Swaps in a minibinder against contactin-5-like

The target is contactin-5-like from Scyliorhinus torazame.

Target sequence: MCQISNHALTPILPHRVSVSQDGTLRITNVTHRDTGHYTCRAENIFGTSASSGNVYVKDVTEVELTPADLELTVGESAVLTCRSRHDRTLHAHFLWSFDGQPINFQREGGHFEKMRAQVSSADVMIRNIQLQHSGRYGCRVRTAVDSSSGTAVVLVRGPPGAPGVVIVEEMSSHTATLSWSPSQDHQSPVTRYNLQARSPYTLGWQSVTTG

Starting binder: SPINVSLEYDPEKGIIRANADGTIYTFKNVDGVWVPEDEDDYDVFLEVDPDGTAIFTIVVEEDGKEQYPGHVFKLKN

Predicted starting complex, target first:
Amino acid sequence: MCQISNHALTPILPHRVSVSQDGTLRITNVTHRDTGHYTCRAENIFGTSASSGNVYVKDVTEVELTPADLELTVGESAVLTCRSRHDRTLHAHFLWSFDGQPINFQREGGHFEKMRAQVSSADVMIRNIQLQHSGRYGCRVRTAVDSSSGTAVVLVRGPPGAPGVVIVEEMSSHTATLSWSPSQDHQSPVTRYNLQARSPYTLGWQSVTTG
Amino acid sequence: SPINVSLEYDPEKGIIRANADGTIYTFKNVDGVWVPEDEDDYDVFLEVDPDGTAIFTIVVEEDGKEQYPGHVFKLKN
């Protein structure tokens, strides 16, 4: 039989406490009022023995990574802020990831910089962002008792890729037919193509619009 | 399966060393909180209560779920 000794005035609800056949004490839905001294006594026909210990209930860790959604243009910089609410008596580690992989700040220091962390927050600077930095960023906060995560999605947009090589498909005395392959859209649809031409008989580039 | 853990307090240096199956983790006290000397040791924690009871935790993953087993010690001066 396990006897519970608690200096708090709030009683532990009986349905939350059970003892298994191997003597394991289980408490579900714990609150800070369950913090206390716990004694378990075993009896047989020869006598009794007891064992005791303390339980300290800690706050649940909560995490928010902001901004949760971010759109940037190639070359811009941004800061992601990871905020935690965790038990004040516990040390917290902040772990950063990109697309599920831990960020190696030593190798990636050209674009990712871990700013000085505070007790309940940490920042990551993303400098001179490039298209390959689009993705899902994660911040996991871990204490001695639990962990929790926040995520952010970063979308990086850039100018379209170059159109393919211009090919002369047909030529006659009065017409020429040209073609080119479409540009890569780099997360933003190409909205139009402008054609410009130069000849040895004119100065500079002349606009040729196919409207 | 249980791992063998021992703690050694070095009061002259103000550190505590945890030996977990041959791996040494060094902790320093920062404003009353024991933190790993190596900032990359994300999986280890040391808590010391006012009565001298210490709990060393090393996070392990079993069946895709993190476990937080605590190893309890009584520190001597």

All structures and outcomes here are model predictions, so experiments might show different effects on binding.

The first mutant makes the binder swaps F45M and E66R, and ranks far worse than the starting design. Before the swaps, strand residue F45 lies against the target's H93, R142, T143 and A144, while E66, on another strand, forms a salt bridge with target R142 and a hydrogen bond with S147. The mutant has no reliable docked position. Losing a flat ring and placing a positive charge beside an arginine could each be responsible.

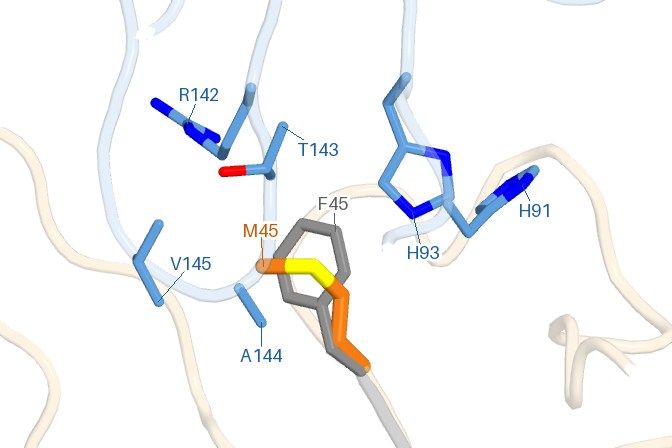
F45M, laid onto the earlier pose near target H93, R142 and A144, with the old side chain gray, the new one orange and target residues blue. These views use one predicted model apiece and draw its polar contacts as dashes; a bond that most other predictions lack is treated as absent in the text.

V44N with Y68Q is predicted to be strongly deleterious. Binder V44 hydrogen-bonds to target H93 through its backbone, and loop residue Y68 covers the target's A144, V145 and D146 while bonding to the backbone of D146 and S147. The model cannot place the mutant with confidence. Asparagine suits a strand less well than valine, and glutamine offers less nonpolar surface than tyrosine, so either swap may contribute.

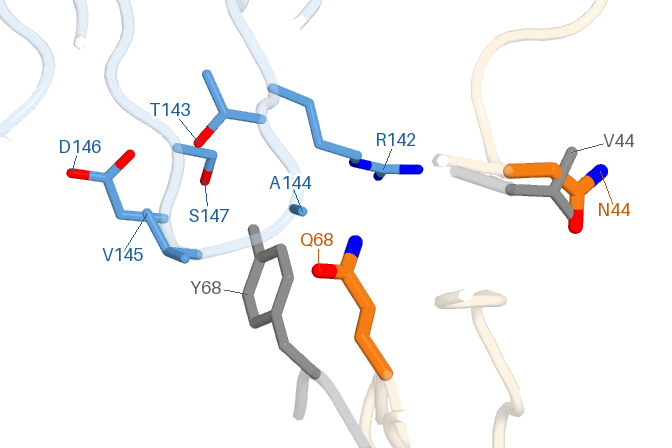
Y68Q and V44N, with the target stretch from R142 to S147.

Combining D41W and Y68I is predicted to be neutral. Binder loop position 41 keeps its hydrogen bond to target H93, which is made by the backbone and so can survive a new side chain. I68 reaches only target A144 and gives up the tyrosine's hydrogen bonds. New contacts may compensate, with binder P36 meeting target H91, P50 meeting Y56 and D51 bonding to N54. The starting design remains the running best.

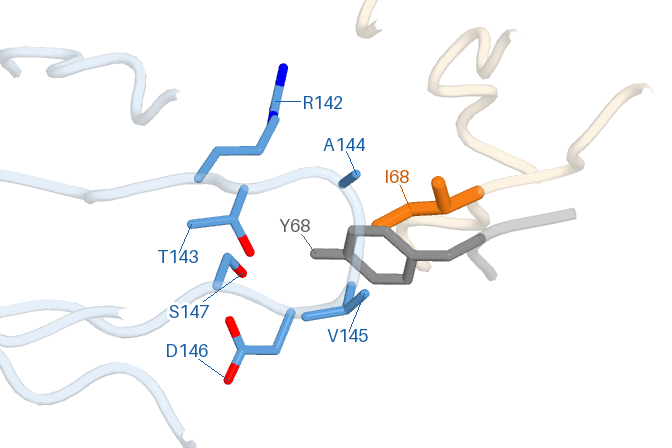
Y68I beside target A144, V145 and D146.

A mutant carrying Y42F and F45V is much less likely to bind, by the model. The binder's Y42 sits in a loop and rests on target H93 and L95, next to the patch covered by F45. No dependable pose remains. Y42F removes only a hydroxyl, whereas F45V removes a whole ring, which makes position 45 the likelier cause, though the pair does not separate them.

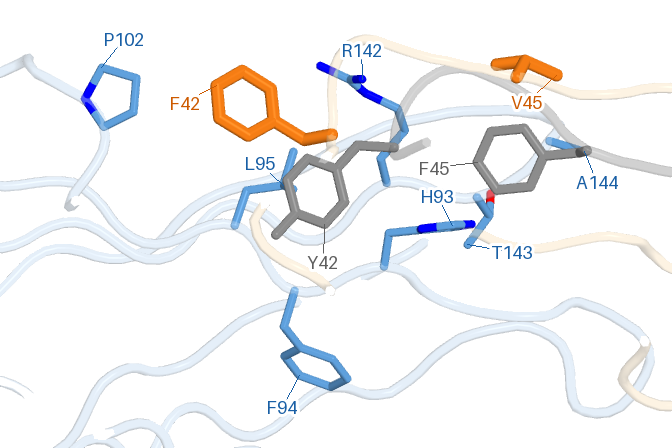
Y42F and F45V, with target H93, L95, R142 and A144.

P36Q together with E66Y ranks far worse. Binder P36, a strand residue, lies against target H93, and E66 supplies the negative charge facing target R142. The mutant's placement is uncertain. Glutamine trades a rigid ring for a flexible polar chain, and tyrosine cannot form the salt bridge.

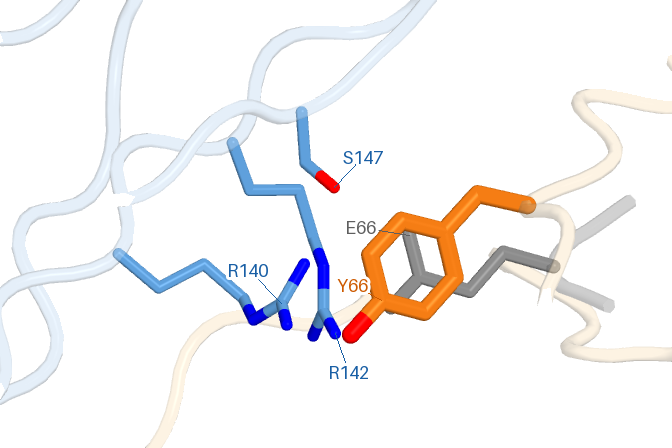
E66Y, laid onto the earlier pose near target R140, R142 and S147.

The model finds Y42H with E66T strongly deleterious. These swaps alter the binder's cover over target H93 and L95 and its pairing with R142, and no convincing complex results. Histidine is a more polar partner for a leucine, while threonine is short and uncharged. This mutant again couples loss of the acid at 66 with a large predicted setback.

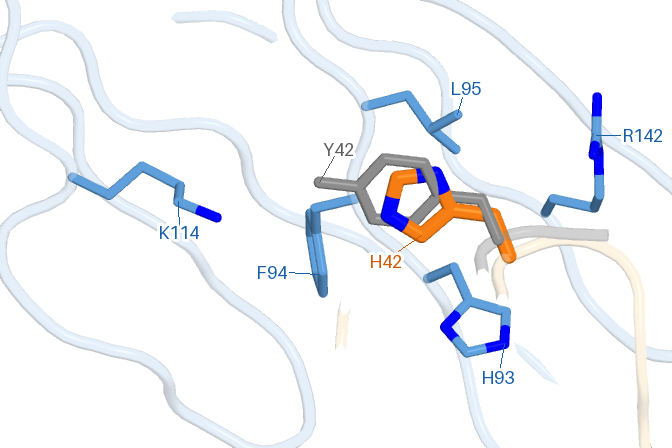
Y42H near target H93 and L95.

With D41E and V59W, the binder ranks about level with the running best. E41 retains the backbone bond to target H93. Binder loop residue V59 touches only target R142, whereas the larger W59 also reaches D146 and S147 and bonds to the backbone of T143. Binder T57 now meets target A144 and E66 adds a salt bridge to R140, but E66 and Y68 both lose their bonds to target S147. The gains and losses seem to cancel, and neither swap is kept.

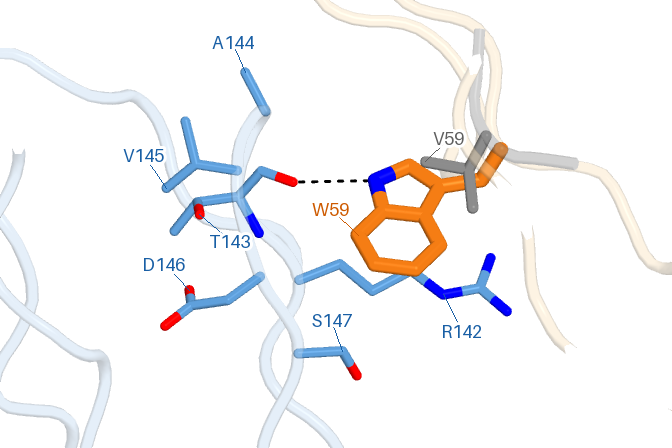
V59W with target R142, T143, D146 and S147.

P36A plus E66V makes binding much less likely, by the model. Alanine offers target H93 less surface than proline does, and valine can neither pair with target R142 nor hydrogen-bond through its side chain to S147. The model finds no pose it can trust. The missing acid is a recurring suspect, although it has always had a second swap beside it.

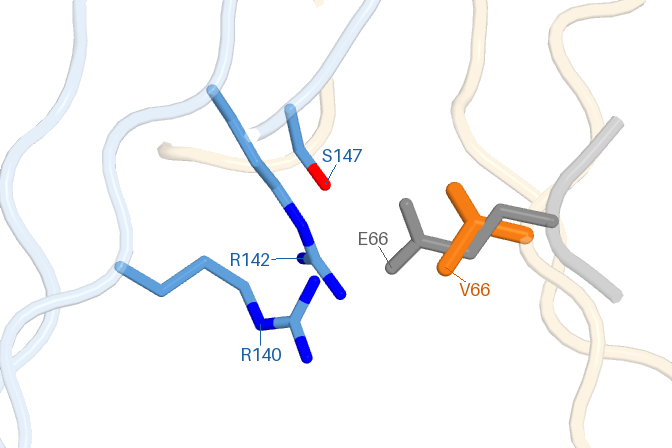
E66V facing target R140, R142 and S147.

The pair Y42V and Y68F is predicted to be beneficial. Binder V42 still rests on target H93 and L95, and gains a backbone hydrogen bond to R142. F68 keeps the tyrosine's cover over target A144, V145 and D146 without its hydrogen bonds, and binder E66 adds a salt bridge to target R140. A smaller residue at 42 may let the loop sit closer, but the credit cannot be divided. Both swaps enter the running best.

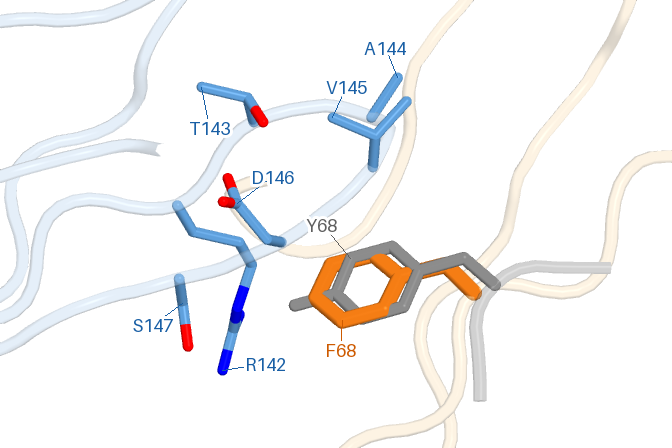
Y68F against target A144, V145 and D146.

On this new background, P36Q and F68A rank far worse. The swaps remove the binder's proline from target H93 and its phenyl ring from A144 to D146, leaving no reliable docking. Alanine is probably too small to cover that target loop. P36Q also appeared in an earlier mutant that ranked far worse, so it may share the blame.

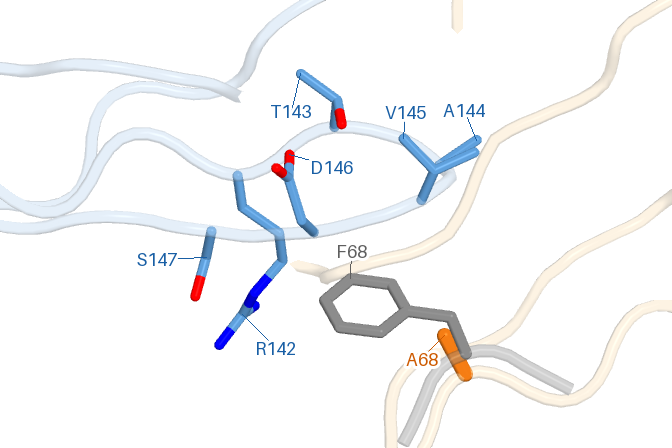
F68A, laid onto the earlier pose beside target A144, V145 and D146.

P36N with F45L is predicted to be deleterious. Binder N36 has no lasting contact where proline met target H93, and L45 holds target R142 and A144 but lets go of H93 and T143. The pose shifts, separating binder V35 from target H91 and binder D41 and V42 from H93. A new salt bridge from binder D43 to target R142, and contacts from E47 to H91, do not make up the difference. The rings at 36 and 45 appear to help seat the binder around H93.

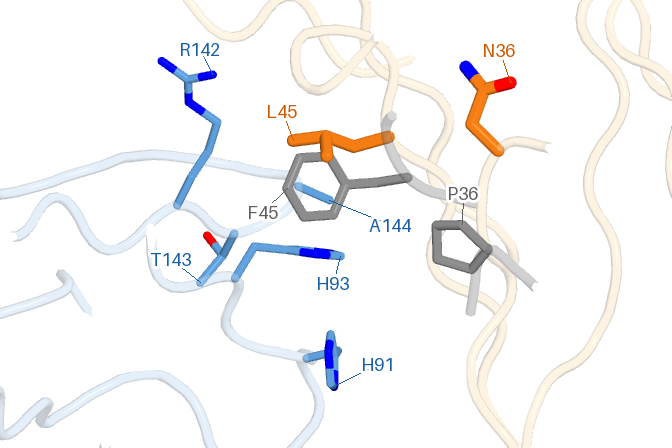
F45L and P36N around target H91, H93, R142 and A144.

By the model, a binder with T57V and E66A is far less likely to bind. Its strand residue T57 only grazes target A144, whereas E66 pairs with target R140 and R142 and bonds to S147. The mutant cannot be docked with confidence. Since valine is close to threonine in shape, stripping the acid from 66 is the more plausible cause.

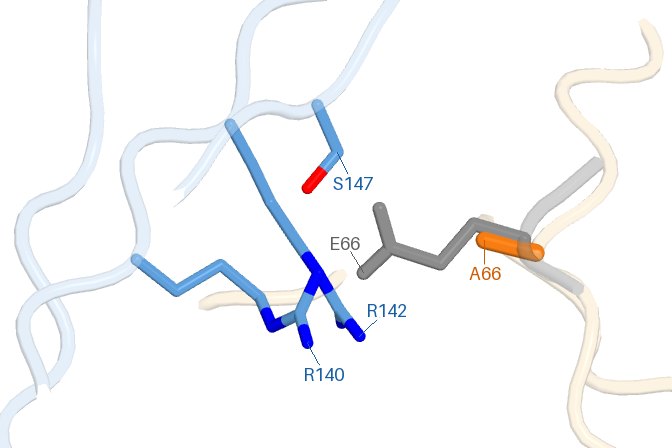
E66A near target R140, R142 and S147.

V42Y combined with T57D ranks far below the running best. Position 42 returns to tyrosine, replacing the valine that lies on target H93 and L95 and bonds to R142, and an acid arrives at the edge of target A144. No trustworthy pose emerges. The starting design docks with Y42, which casts suspicion on D57, a poor strand residue that brings charge to a nonpolar spot. The reversal may cost something too.

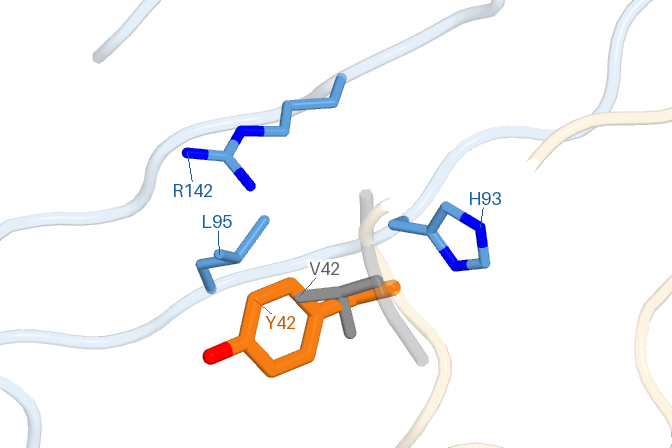
V42Y with target H93, L95 and R142.

D43E and E66D together are predicted to be neutral. Binder loop position 43 stays marginal, going from brushing target H93 and R142 to brushing only R142. D66 preserves the salt bridges to target R140 and R142 and the bond to S147, and binder E61 also pairs with R140. Set against the earlier swaps at 66, this suggests that negative charge matters more than exact length. The running best is unchanged.

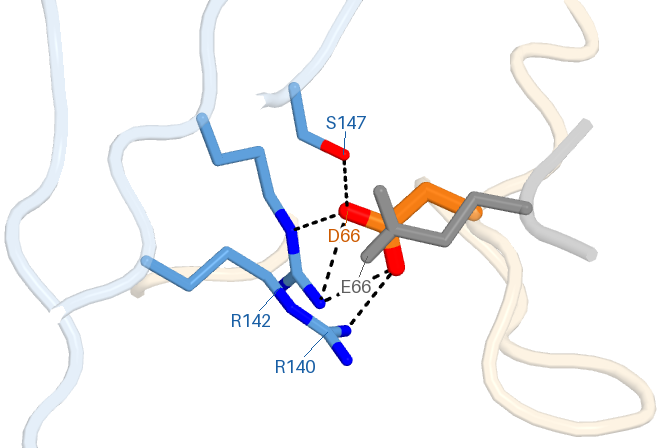
E66D with target R140, R142 and S147.

The mutant with N4D and G70H is more likely to bind, by the model. Binder loop position 4 has no lasting target contact before or after. Strand position 70 goes from no contact as glycine to a light touch on target A144 and V145 as histidine. Binder T57 settles against target A144, while D41 loses its bond to H93. These small changes do not clearly explain the gain, though replacing a glycine may steady the strand. Both swaps are carried forward.

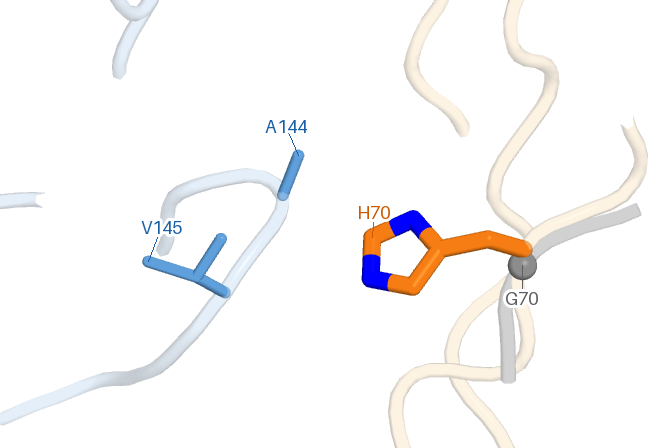
G70H beside target A144 and V145.

V42E and F68Y prove strongly deleterious in the prediction. Binder E42 keeps the valine's contacts with target H93, L95 and R142, and Y68 keeps the ring's packing while regaining bonds to the backbone of target D146 and S147. The contacts therefore do not account for the drop. One possibility is the cost of partly burying a charge against L95.

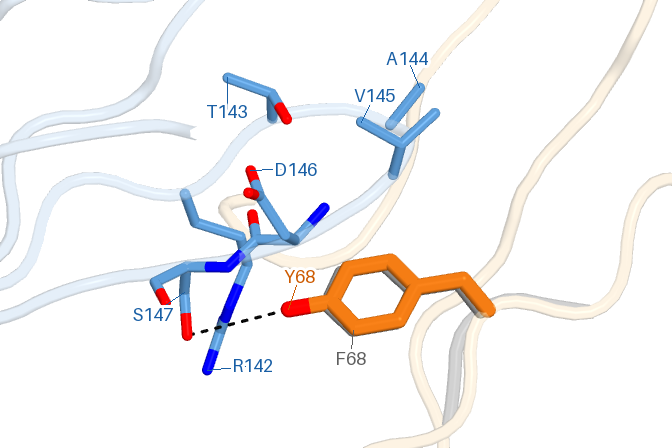
F68Y along the target stretch from R142 to S147.

E39W paired with E66D ranks worse than the running best. Binder loop position 39 trades a faint contact with target K114 for one with R116, and D66 again holds target R140, R142 and S147. Binder V42 loses its bond to target R142 and T57 leaves A144, although D41 regains H93, E47 meets L90 and D49 meets Y56. As D66 was tolerated before, losing an acid near the target's basic residues at 39 may be the cause, but the background also differs.

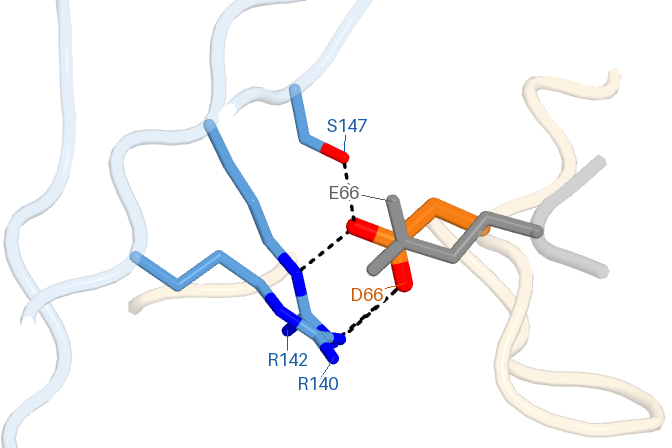
E66D facing target R140, R142 and S147.

Swapping in D49H and F68R is predicted to be beneficial. Binder strand position 49 has no lasting contact as aspartate, but as histidine it lies against target Y56. R68 still rests on target V145 and D146 and now hydrogen-bonds to the backbone of T143, A144 and D146. Arginine's long chain and hydrogen-bond donors suit exposed backbone carbonyls, which may offset its closeness to the positive target R142. Binder D41 regains target H93 and E47 meets L90 and A144, while T57 leaves A144. Both swaps join the running best, with their separate effects unknown.

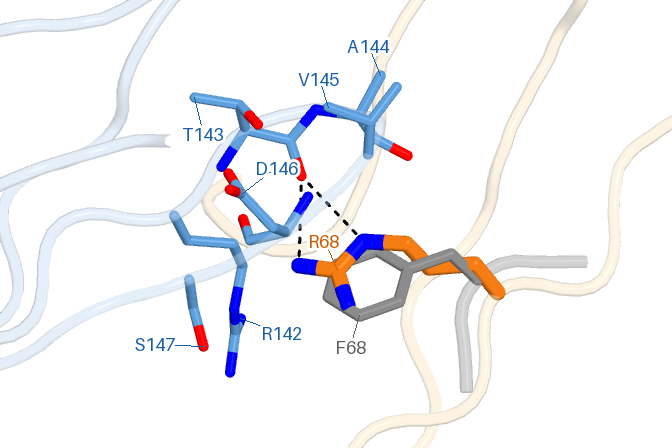
F68R with target R142, T143, A144, V145 and D146.

This mutant is the best overall and ranks far better than the start, with a confidently predicted interface. It differs from the starting design by N4D, Y42V, D49H, Y68R and G70H.

Final binder: SPIDVSLEYDPEKGIIRANADGTIYTFKNVDGVWVPEDEDDVDVFLEVHPDGTAIFTIVVEEDGKEQRPHHVFKLKN

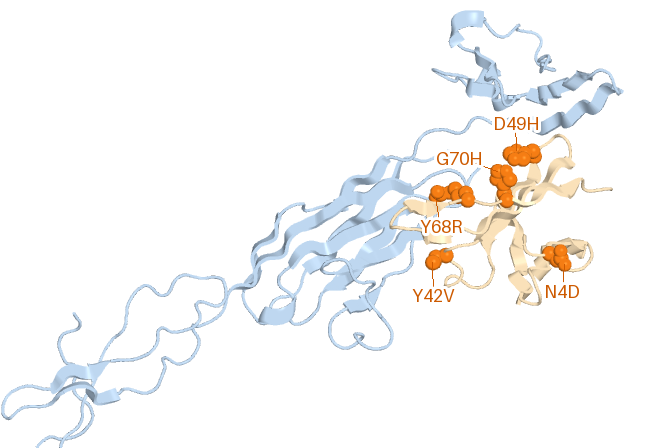
The final complex, with the target pale blue, the binder pale orange and the side chains that differ from the start as orange spheres.

Against this target, the predictions favor an acid at binder position 66, facing target R140 and R142 and supported by E61. Around target H91, H93 and L95, they favor nonpolar packing from binder V33, V35, P36, V42 and F45, with backbone bonds from 41 and 44. Position 68 does best with a sizeable side chain on the target's T143 to D146 loop, and the top design uses arginine to bond to that backbone. At the edge, binder H49, D51, T53 and I55 gather around target Y56. The predictions argue against removing the charge at 66, replacing the rings at 36 and 45, putting alanine or glutamine at 68, and adding acids at 42 or 57. Every swap was tried alongside another, so each of these preferences is an inference from pairs.